# Designing a nanobody against a bacterial hemerythrin-like protein

The target is a bacterial hemerythrin-like domain-containing protein.

Target sequence: MALKWKEQYSTGVWWQDKQHKELFDRLGMLLDALEHSRVREDISTLFEYLESYAIRHFSSEEASMERTGYSGRRAHSGEHRRFLQELAALKSEFEEAATLALIIKVQRQLAEWFVSHIGNMDKSLGAFLRAQEAKHEAVVNC

Starting nanobody, numbered sequentially along its chain: QVQLVESGGGLVQAGGSLRLSCAASGSISSIKNAGWYRQAPGKQRELVAAIISGDRLLYADSVKGRFTLSRDNAKNTVYLQMNSLKPEDTAVYYCNVIDGGEYWGQGTQVTVSS

Backbone model:
Amino acid sequence: MALKWKEQYSTGVWWQDKQHKELFDRLGMLLDALEHSRVREDISTLFEYLESYAIRHFSSEEASMERTGYSGRRAHSGEHRRFLQELAALKSEFEEAATLALIIKVQRQLAEWFVSHIGNMDKSLGAFLRAQEAKHEAVVNC
Amino acid sequence: QVQLVESGGGLVQAGGSLRLSCAASGSISSIKNAGWYRQAPGKQRELVAAIISGDRLLYADSVKGRFTLSRDNAKNTVYLQMNSLKPEDTAVYYCNVIDGGEYWGQGTQVTVSS
């Protein structure tokens, strides 16, 4: 299943949507490289890029949750840590061997997880942030 | 709980063709993730061809254009058609299927003589 951005993934928060699209791109590039047996060094670099983008995105969400007092912060941050742990484990597995099993794990444990994470957690955060922004705009424009 | 039986290996002259078969039996629904690996003496096992999620095909650069992977889900069988064989294709070929678990065949020898 090809990983593609869909409108249904939008949270309505512009920086979340932008960063989510960037992560979709990085996941897609990694899967494509694995599926086309590209050189090992290039694939290792794609793992590092994905990790860097994920850390930046998760940090943005976690800072937003802390700043606003979002009640779901602990559970949401726990999911972020699990993703980074899975990513590191898959990178280590790749350094030993590029296999069909690894490609399937990247699809299921990273790509499919990310789609589910958006729907279950990022949209809830997005709805909360949009409500906070609407309240703030109403006050400021008076 | 899944068993894989490879067949179709043997001795063939350079430029010849062989067709490997991997028949899956046991508790398997359909073959969506399957691949062929090969291991030459003194070398690491390498992925040669795979079908991913039932629809995407992967081939190693060394075999692209010469090998074709296909499947028959009615028979739970994956095939590797090997054309224009070269002596460097000589190896034990292993079938791998991922369906809830990871399963391997015992391997089939392919020998390409010059």
């Amino acid at each position: 299943m090809a990983l593609k951005w869909k409108e249904q993934y939008s949270t309505g928060v512009w920086w979340q949507d932008k960063q989510h699209k960037e992560l979709f791109d990085r996941l897609g590039m990694l899967l494509d490289a694995l599926e086309h047996s590209r050189v090992r060094e290039d694939i290792s670099t794609l793992f590092e890029y994905l990790e860097s983008y994920a850390i930046r995105h998760f940090s943005s969400e976690e800072a937003s949750m802390e700043r606003t007092g979002y009640s779901g912060r602990r559970a949401h941050s726990g999911e972020h840590r699990r993703f980074l742990q899975e990513l590191a484990a898959l990178k280590s597995e790749f350094e030993e061997a590029a296999t069909l099993a690894l490609i399937i794990k990247v699809q299921r444990q990273l790509a499919e997880w990310f789609v589910s994470h958006i729907g279950n957690m990022d949209k809830s955060l997005g709805a909360f942030l949009r409500a906070q922004e609407a309240k703030h705009e109403a006050v400021v424009n008076c | 709980q899944v068993q894989l039986v490879e067949s179709g290996g043997g001795l063939v002259q350079a430029g010849g063709s062989l067709r490997l078969s991997c028949a899956a039996s046991g508790s398997i629904s359909s073959i969506k993730n399957a691949g062929w690996y090969r291991q030459a003496p003194g070398k690491q096992r390498e992925l040669v061809a795979a079908i991913i999620s039932g629809d995407r095909l992967l081939y190693a650069d060394s075999v692209k254009g010469r090998f074709t992977l296909s499947r028959d889900n009615a028979k739970n069988t994956v095939y590797l058609q090997m054309n224009s064989l070269k002596p460097e294709d000589t190896a034990v070929y292993y079938c791998n299927v991922i369906d809830g678990g990871e399963y391997w065949g015992q391997g089939t020898q392919v020998t390409v003589s010059s």

All the structures and changes in binding described here come from computation, not from measurement.

Mutant 1. G35L and A50Y enlarge two small nanobody residues. Gly35 in CDR1 only grazes target Leu100, while Ala50 in CDR2 rests against it. The calculation disfavors the pair, and the starting design stays. The mutant has no reliable bound arrangement. The larger side chains may crowd target Leu100, though neither can be blamed individually.

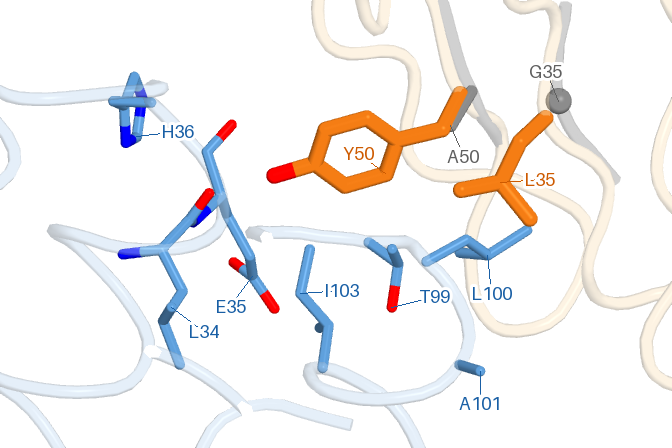
G35L and A50Y overlaid on the earlier design's pose near target Glu35, Leu100 and Ile103, with old side chains gray, new ones orange and target residues blue. These views use one predicted model apiece and draw its polar contacts as dashes; the text goes by what most predictions agree on, which may be fewer bonds.

Mutant 2. S53D places a carboxylate in CDR2, where Ser53 hydrogen-bonds to target Gln107. Computed binding goes up, and S53D is carried forward. Asp53 keeps that hydrogen bond and adds a salt bridge to target Arg108, while nanobody Arg56 gains its own hydrogen bond to target Gln107. The new charge pair probably outweighs any repulsion from nearby target Glu112.

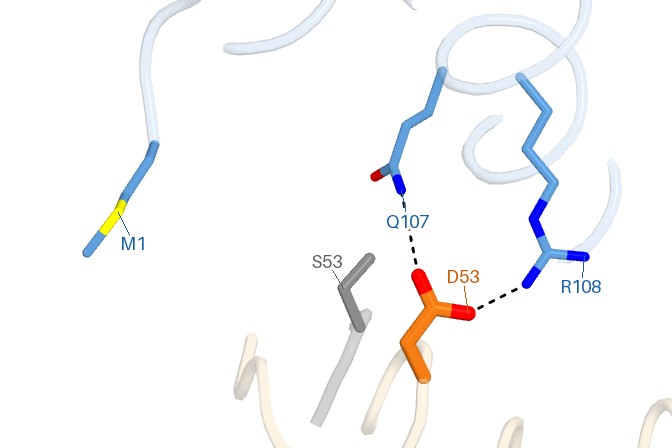
S53D with target Met1, Gln107 and Arg108.

Mutant 3. D53F and I98V alter two loops at once. Asp53 engages target Gln107 and Arg108, and Ile98 in CDR3 lies against target Leu100 and Ala101. The modelled interface deteriorates sharply relative to the best design so far, and both substitutions are dropped. No dependable complex emerges. Losing the salt bridge is a plausible cause, but its effect cannot be separated here from that of shortening Ile98.

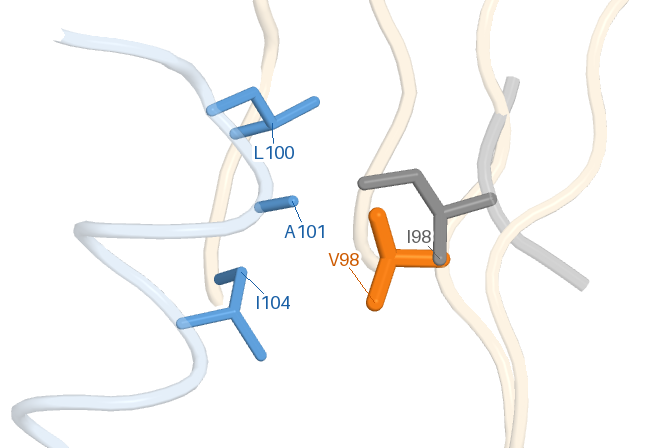
The I98V substitution with target Leu100, Ala101 and Ile104.

Mutant 4. D53Y replaces the same aspartate, the partner of target Gln107 and Arg108, while E102I replaces a CDR3 glutamate that just brushes target Ala101. This combination is strongly disfavored by the calculation. The nanobody again cannot be placed with confidence. Both this mutant and the previous one put an uncharged ring at position 53, which suggests a poor match for target Arg108, although each carries a second change.

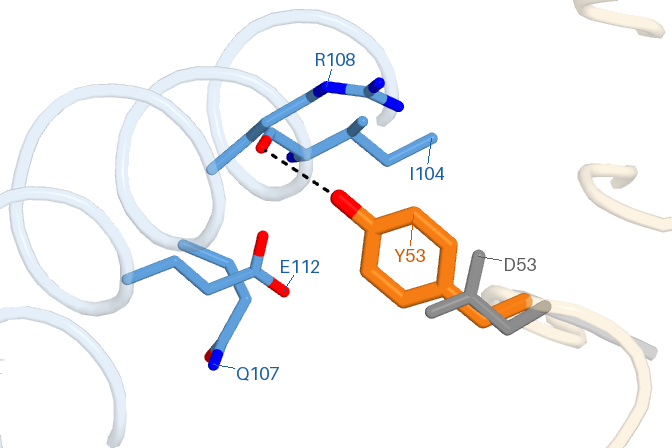
The D53Y substitution with target Ile104, Gln107, Arg108 and Glu112.

Mutant 5. L58Y is paired with I98V. Leu58 in CDR2 sits against target Glu35 and Ile103, and Ile98 against target Leu100 and Ala101. Computed binding goes down, so neither is kept. Tyr58 still meets target Glu35 but trades target Ile103 for Ser37, while Val98 keeps the isoleucine's partners. Elsewhere, nanobody Ile52 shifts from target Leu100 to Glu35, and nanobody Asp53 loses its salt bridge. The cost may lie in this wider rearrangement.

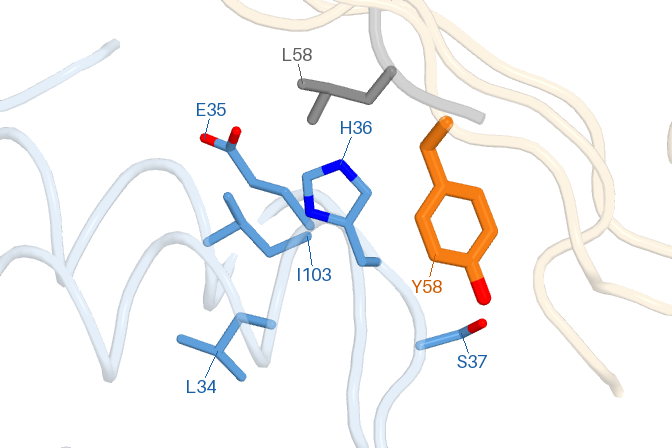
The L58Y substitution with target Glu35, Ser37 and Ile103.

Mutant 6. L58Y now comes alone, replacing the leucine that touches target Glu35 and Ile103. The modelled interface deteriorates greatly. With no trustworthy bound structure, one can only infer that a long, rigid ring fits this space less well than leucine does. The contacts do not explain why the loss is milder when I98V is also present.

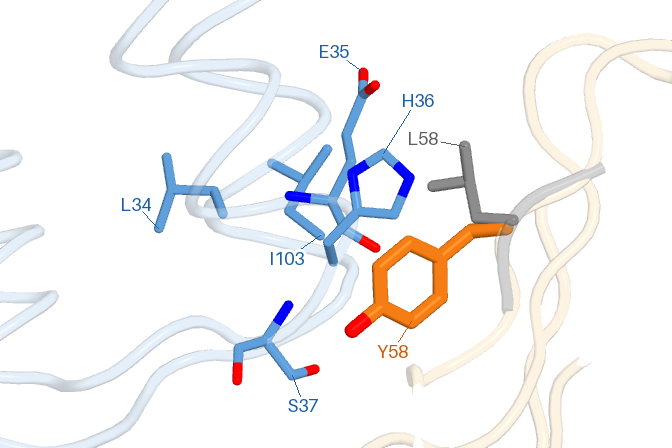
L58Y overlaid on the earlier design's pose near target Glu35, Ser37 and Ile103.

Mutant 7. R56V shortens a CDR2 residue that forms a salt bridge with target Glu35 and hydrogen-bonds to target Gln107 and the backbone of target Met1. Computed binding goes down steeply, and Arg56 stays. The calculation finds no convincing placement for the mutant. Valine has no polar group on its side chain and is probably too short to reach the arginine's partners.

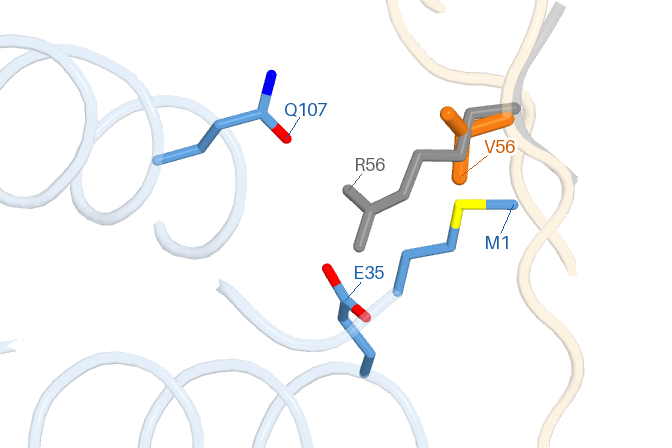
R56V overlaid on the earlier design's pose near target Met1, Glu35 and Gln107.

Mutant 8. I98D introduces a charge where Ile98 contacts target Leu100 and Ala101. The calculation heavily disfavors it. There is no reliable complex to inspect, but general chemistry suggests a reason. Burying a carboxylate strips away its water, and these nonpolar target side chains offer no hydrogen bond or opposite charge in return.

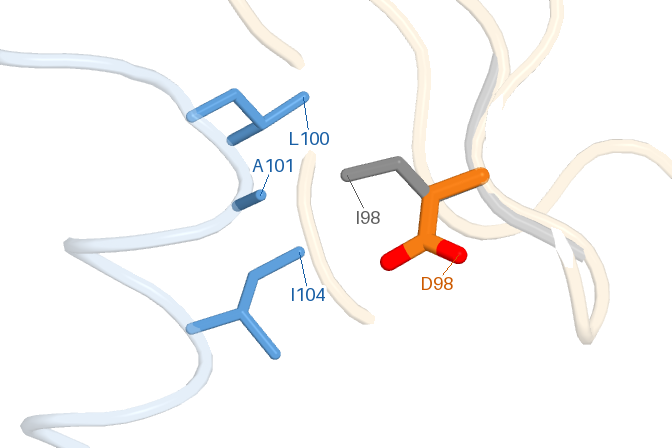
I98D overlaid on the earlier design's pose near target Leu100, Ala101 and Ile104.

Mutant 9. I52S puts a small polar residue in CDR2, where Ile52 lies against target Leu100 and Ile104. The modelled interface deteriorates severely, and the best design so far still carries only S53D. The mutant's position on the target is uncertain. The two target residues sit about one helical turn apart and form a hydrophobic patch, which serine is probably too small and too polar to cover.

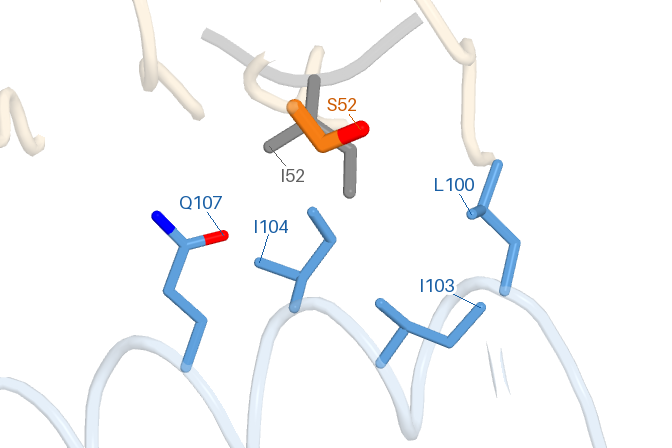
I52S with target Leu100, Ile103, Ile104 and Gln107.

Mutant 10. R56Y exchanges the arginine that links to target Met1, Glu35 and Gln107 for an aromatic residue. It is favored by the calculation and joins S53D in the best design so far. Tyr56 keeps the hydrogen bond to the target Met1 backbone, hydrogen-bonds to target Glu35 and presses against both residues. A positive charge is therefore dispensable here in the model. Set beside R56V, this suggests that the position needs reach and a hydrogen-bonding group, with the ring adding useful contact surface.

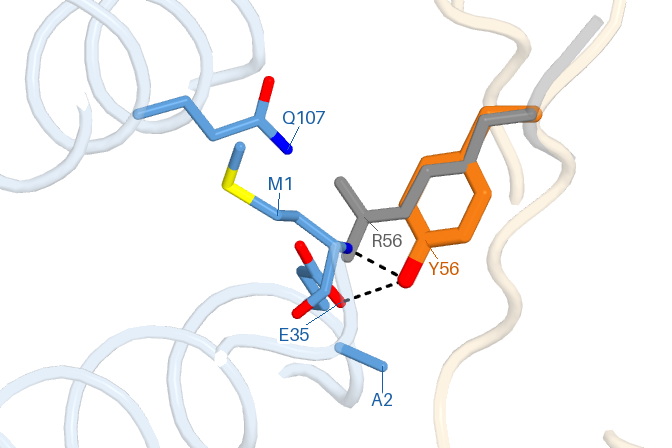
R56Y with target Met1, Ala2, Glu35 and Gln107.

Mutant 11. I98V, this time alone, trims one carbon from the side chain that meets target Leu100 and Ala101. Computed binding goes down by a wide margin, and Ile98 is retained. Val98 keeps both partners and also touches target Ile104, while nanobody Leu47 and Glu102 gain contacts with target Glu35 and Thr99, respectively. However, nanobody Tyr56 no longer rests on target Glu35, and framework Asp61 loses its packing and backbone hydrogen bond with target His36. A small local change may thus shift the whole nanobody at the expense of distant contacts.

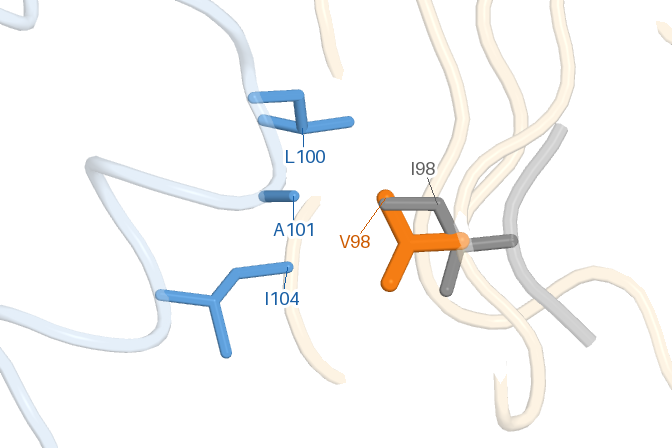
I98V with target Leu100, Ala101 and Ile104.

Mutant 12. A50G and L58I both fall in CDR2. In the best design so far, Ala50 contacts target Leu100 and Leu58 contacts target Glu35. The modelled interface improves, and both substitutions are carried forward. Gly50 hardly reaches target Leu100, and Ile58 stays against target Glu35, so no new contact explains the gain. Removing the methyl group may give the target leucine room to settle, or isoleucine's branching may suit the local backbone. Neither substitution is tested alone.

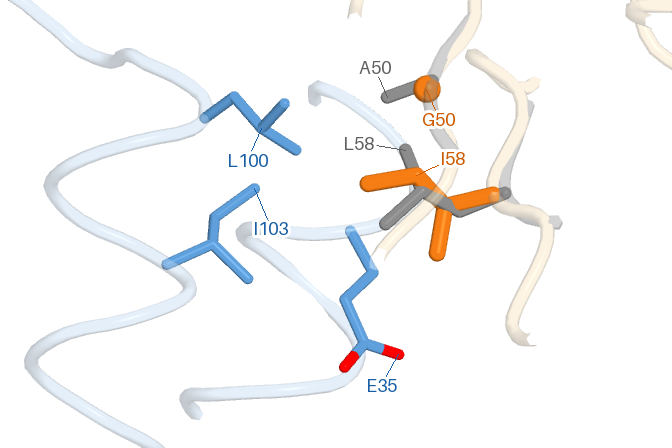
A50G and L58I with target Glu35, Leu100 and Ile103.

Mutant 13. Y56H brings a smaller ring to the site where Tyr56 now lies against target Met1 and Glu35 and hydrogen-bonds to the glutamate. Computed binding is essentially unchanged, and tyrosine stays. His56 reproduces these contacts and also hydrogen-bonds to the target Met1 backbone. Either polar ring seems able to do the job, and the extra hydrogen bond brings no evident benefit.

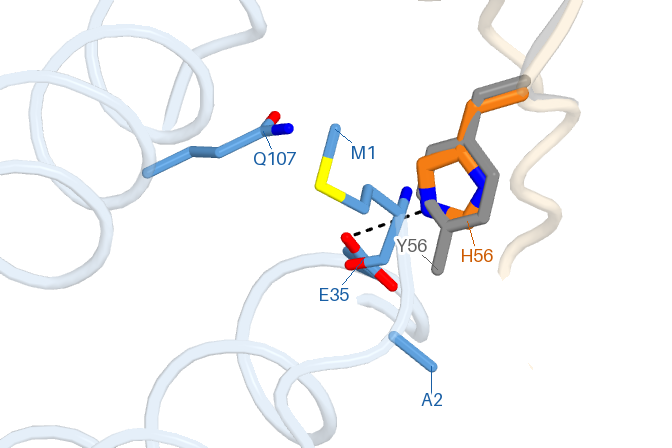
Y56H with target Met1, Ala2, Glu35 and Gln107.

Mutant 14. D53M puts a flexible nonpolar side chain in place of the aspartate that pairs with target Arg108. It is strongly disfavored by the calculation and is discarded. Met53 makes only glancing contact with the arginine, and the salt bridge is gone. Because this substitution comes alone, it supports the importance of the charge pair more directly than the double mutants do.

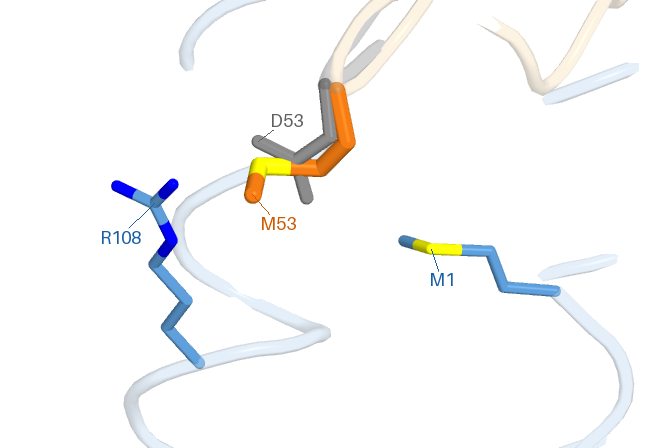
D53M with target Met1 and Arg108.

Mutant 15. Y59N replaces a CDR2 tyrosine that lightly touches target Glu35 and His36. The modelled interface holds about steady, and the substitution is not adopted. Asn59 is similarly marginal in its contact with those residues, so this side chain probably contributes little to the interface.

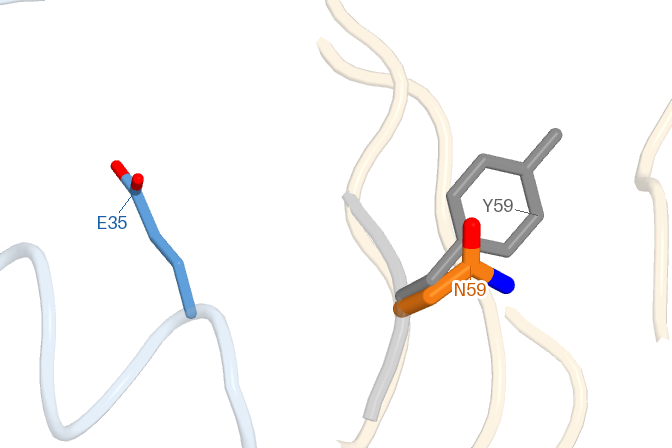
Y59N with target Glu35.

The best design overall is mutant 12, which carries A50G, S53D, R56Y and L58I. Its computed binding is far better than that of the starting nanobody, and its interface is predicted with confidence.

Final sequence: QVQLVESGGGLVQAGGSLRLSCAASGSISSIKNAGWYRQAPGKQRELVAGIIDGDYLIYADSVKGRFTLSRDNAKNTVYLQMNSLKPEDTAVYYCNVIDGGEYWGQGTQVTVSS

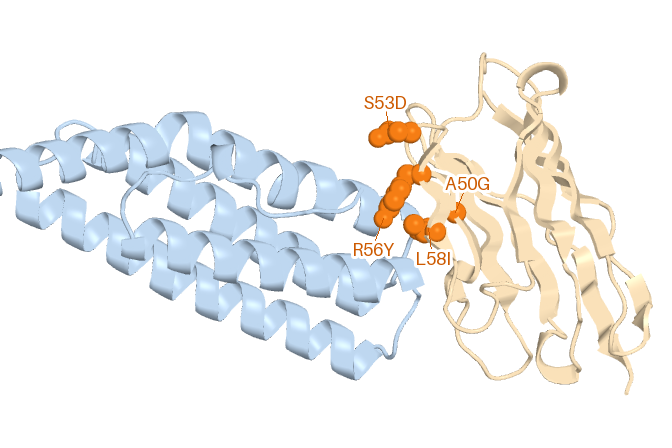
The final complex, with the target pale blue, the nanobody pale orange and the side chains that differ from the start shown as orange spheres.

The predictions favor a binder that covers the target's hydrophobic helical patch with closely fitting aliphatic side chains. Nanobody Ile52 lies on target Leu100 and Ile104, and nanobody Ile98 on target Leu100 and Ala101, with nanobody Asn33 also meeting Ile104. Around this patch they favor an aspartate at nanobody position 53 to pair with target Arg108, and a hydrogen-bonding ring, tyrosine or histidine, at position 56 against target Met1 and Glu35. Glycine at position 50 and isoleucine at position 58 are favored as a pair, while position 59 tolerates a smaller polar residue.

The framework also takes part in the modelled interface, although no mutant tests it. Its Tyr37 meets target Thr99 and the Leu100 backbone, its Leu47 makes a backbone hydrogen bond with target Ser37, and its Asp61 engages target His36 and Arg38.

On the nanobody, the predictions argue against shrinking Ile52 or Ile98 to a polar residue, and even against valine at position 98. They also disfavor large uncharged residues at 53, a short nonpolar residue at 56, tyrosine at 58, and added bulk at 35 and 50 together.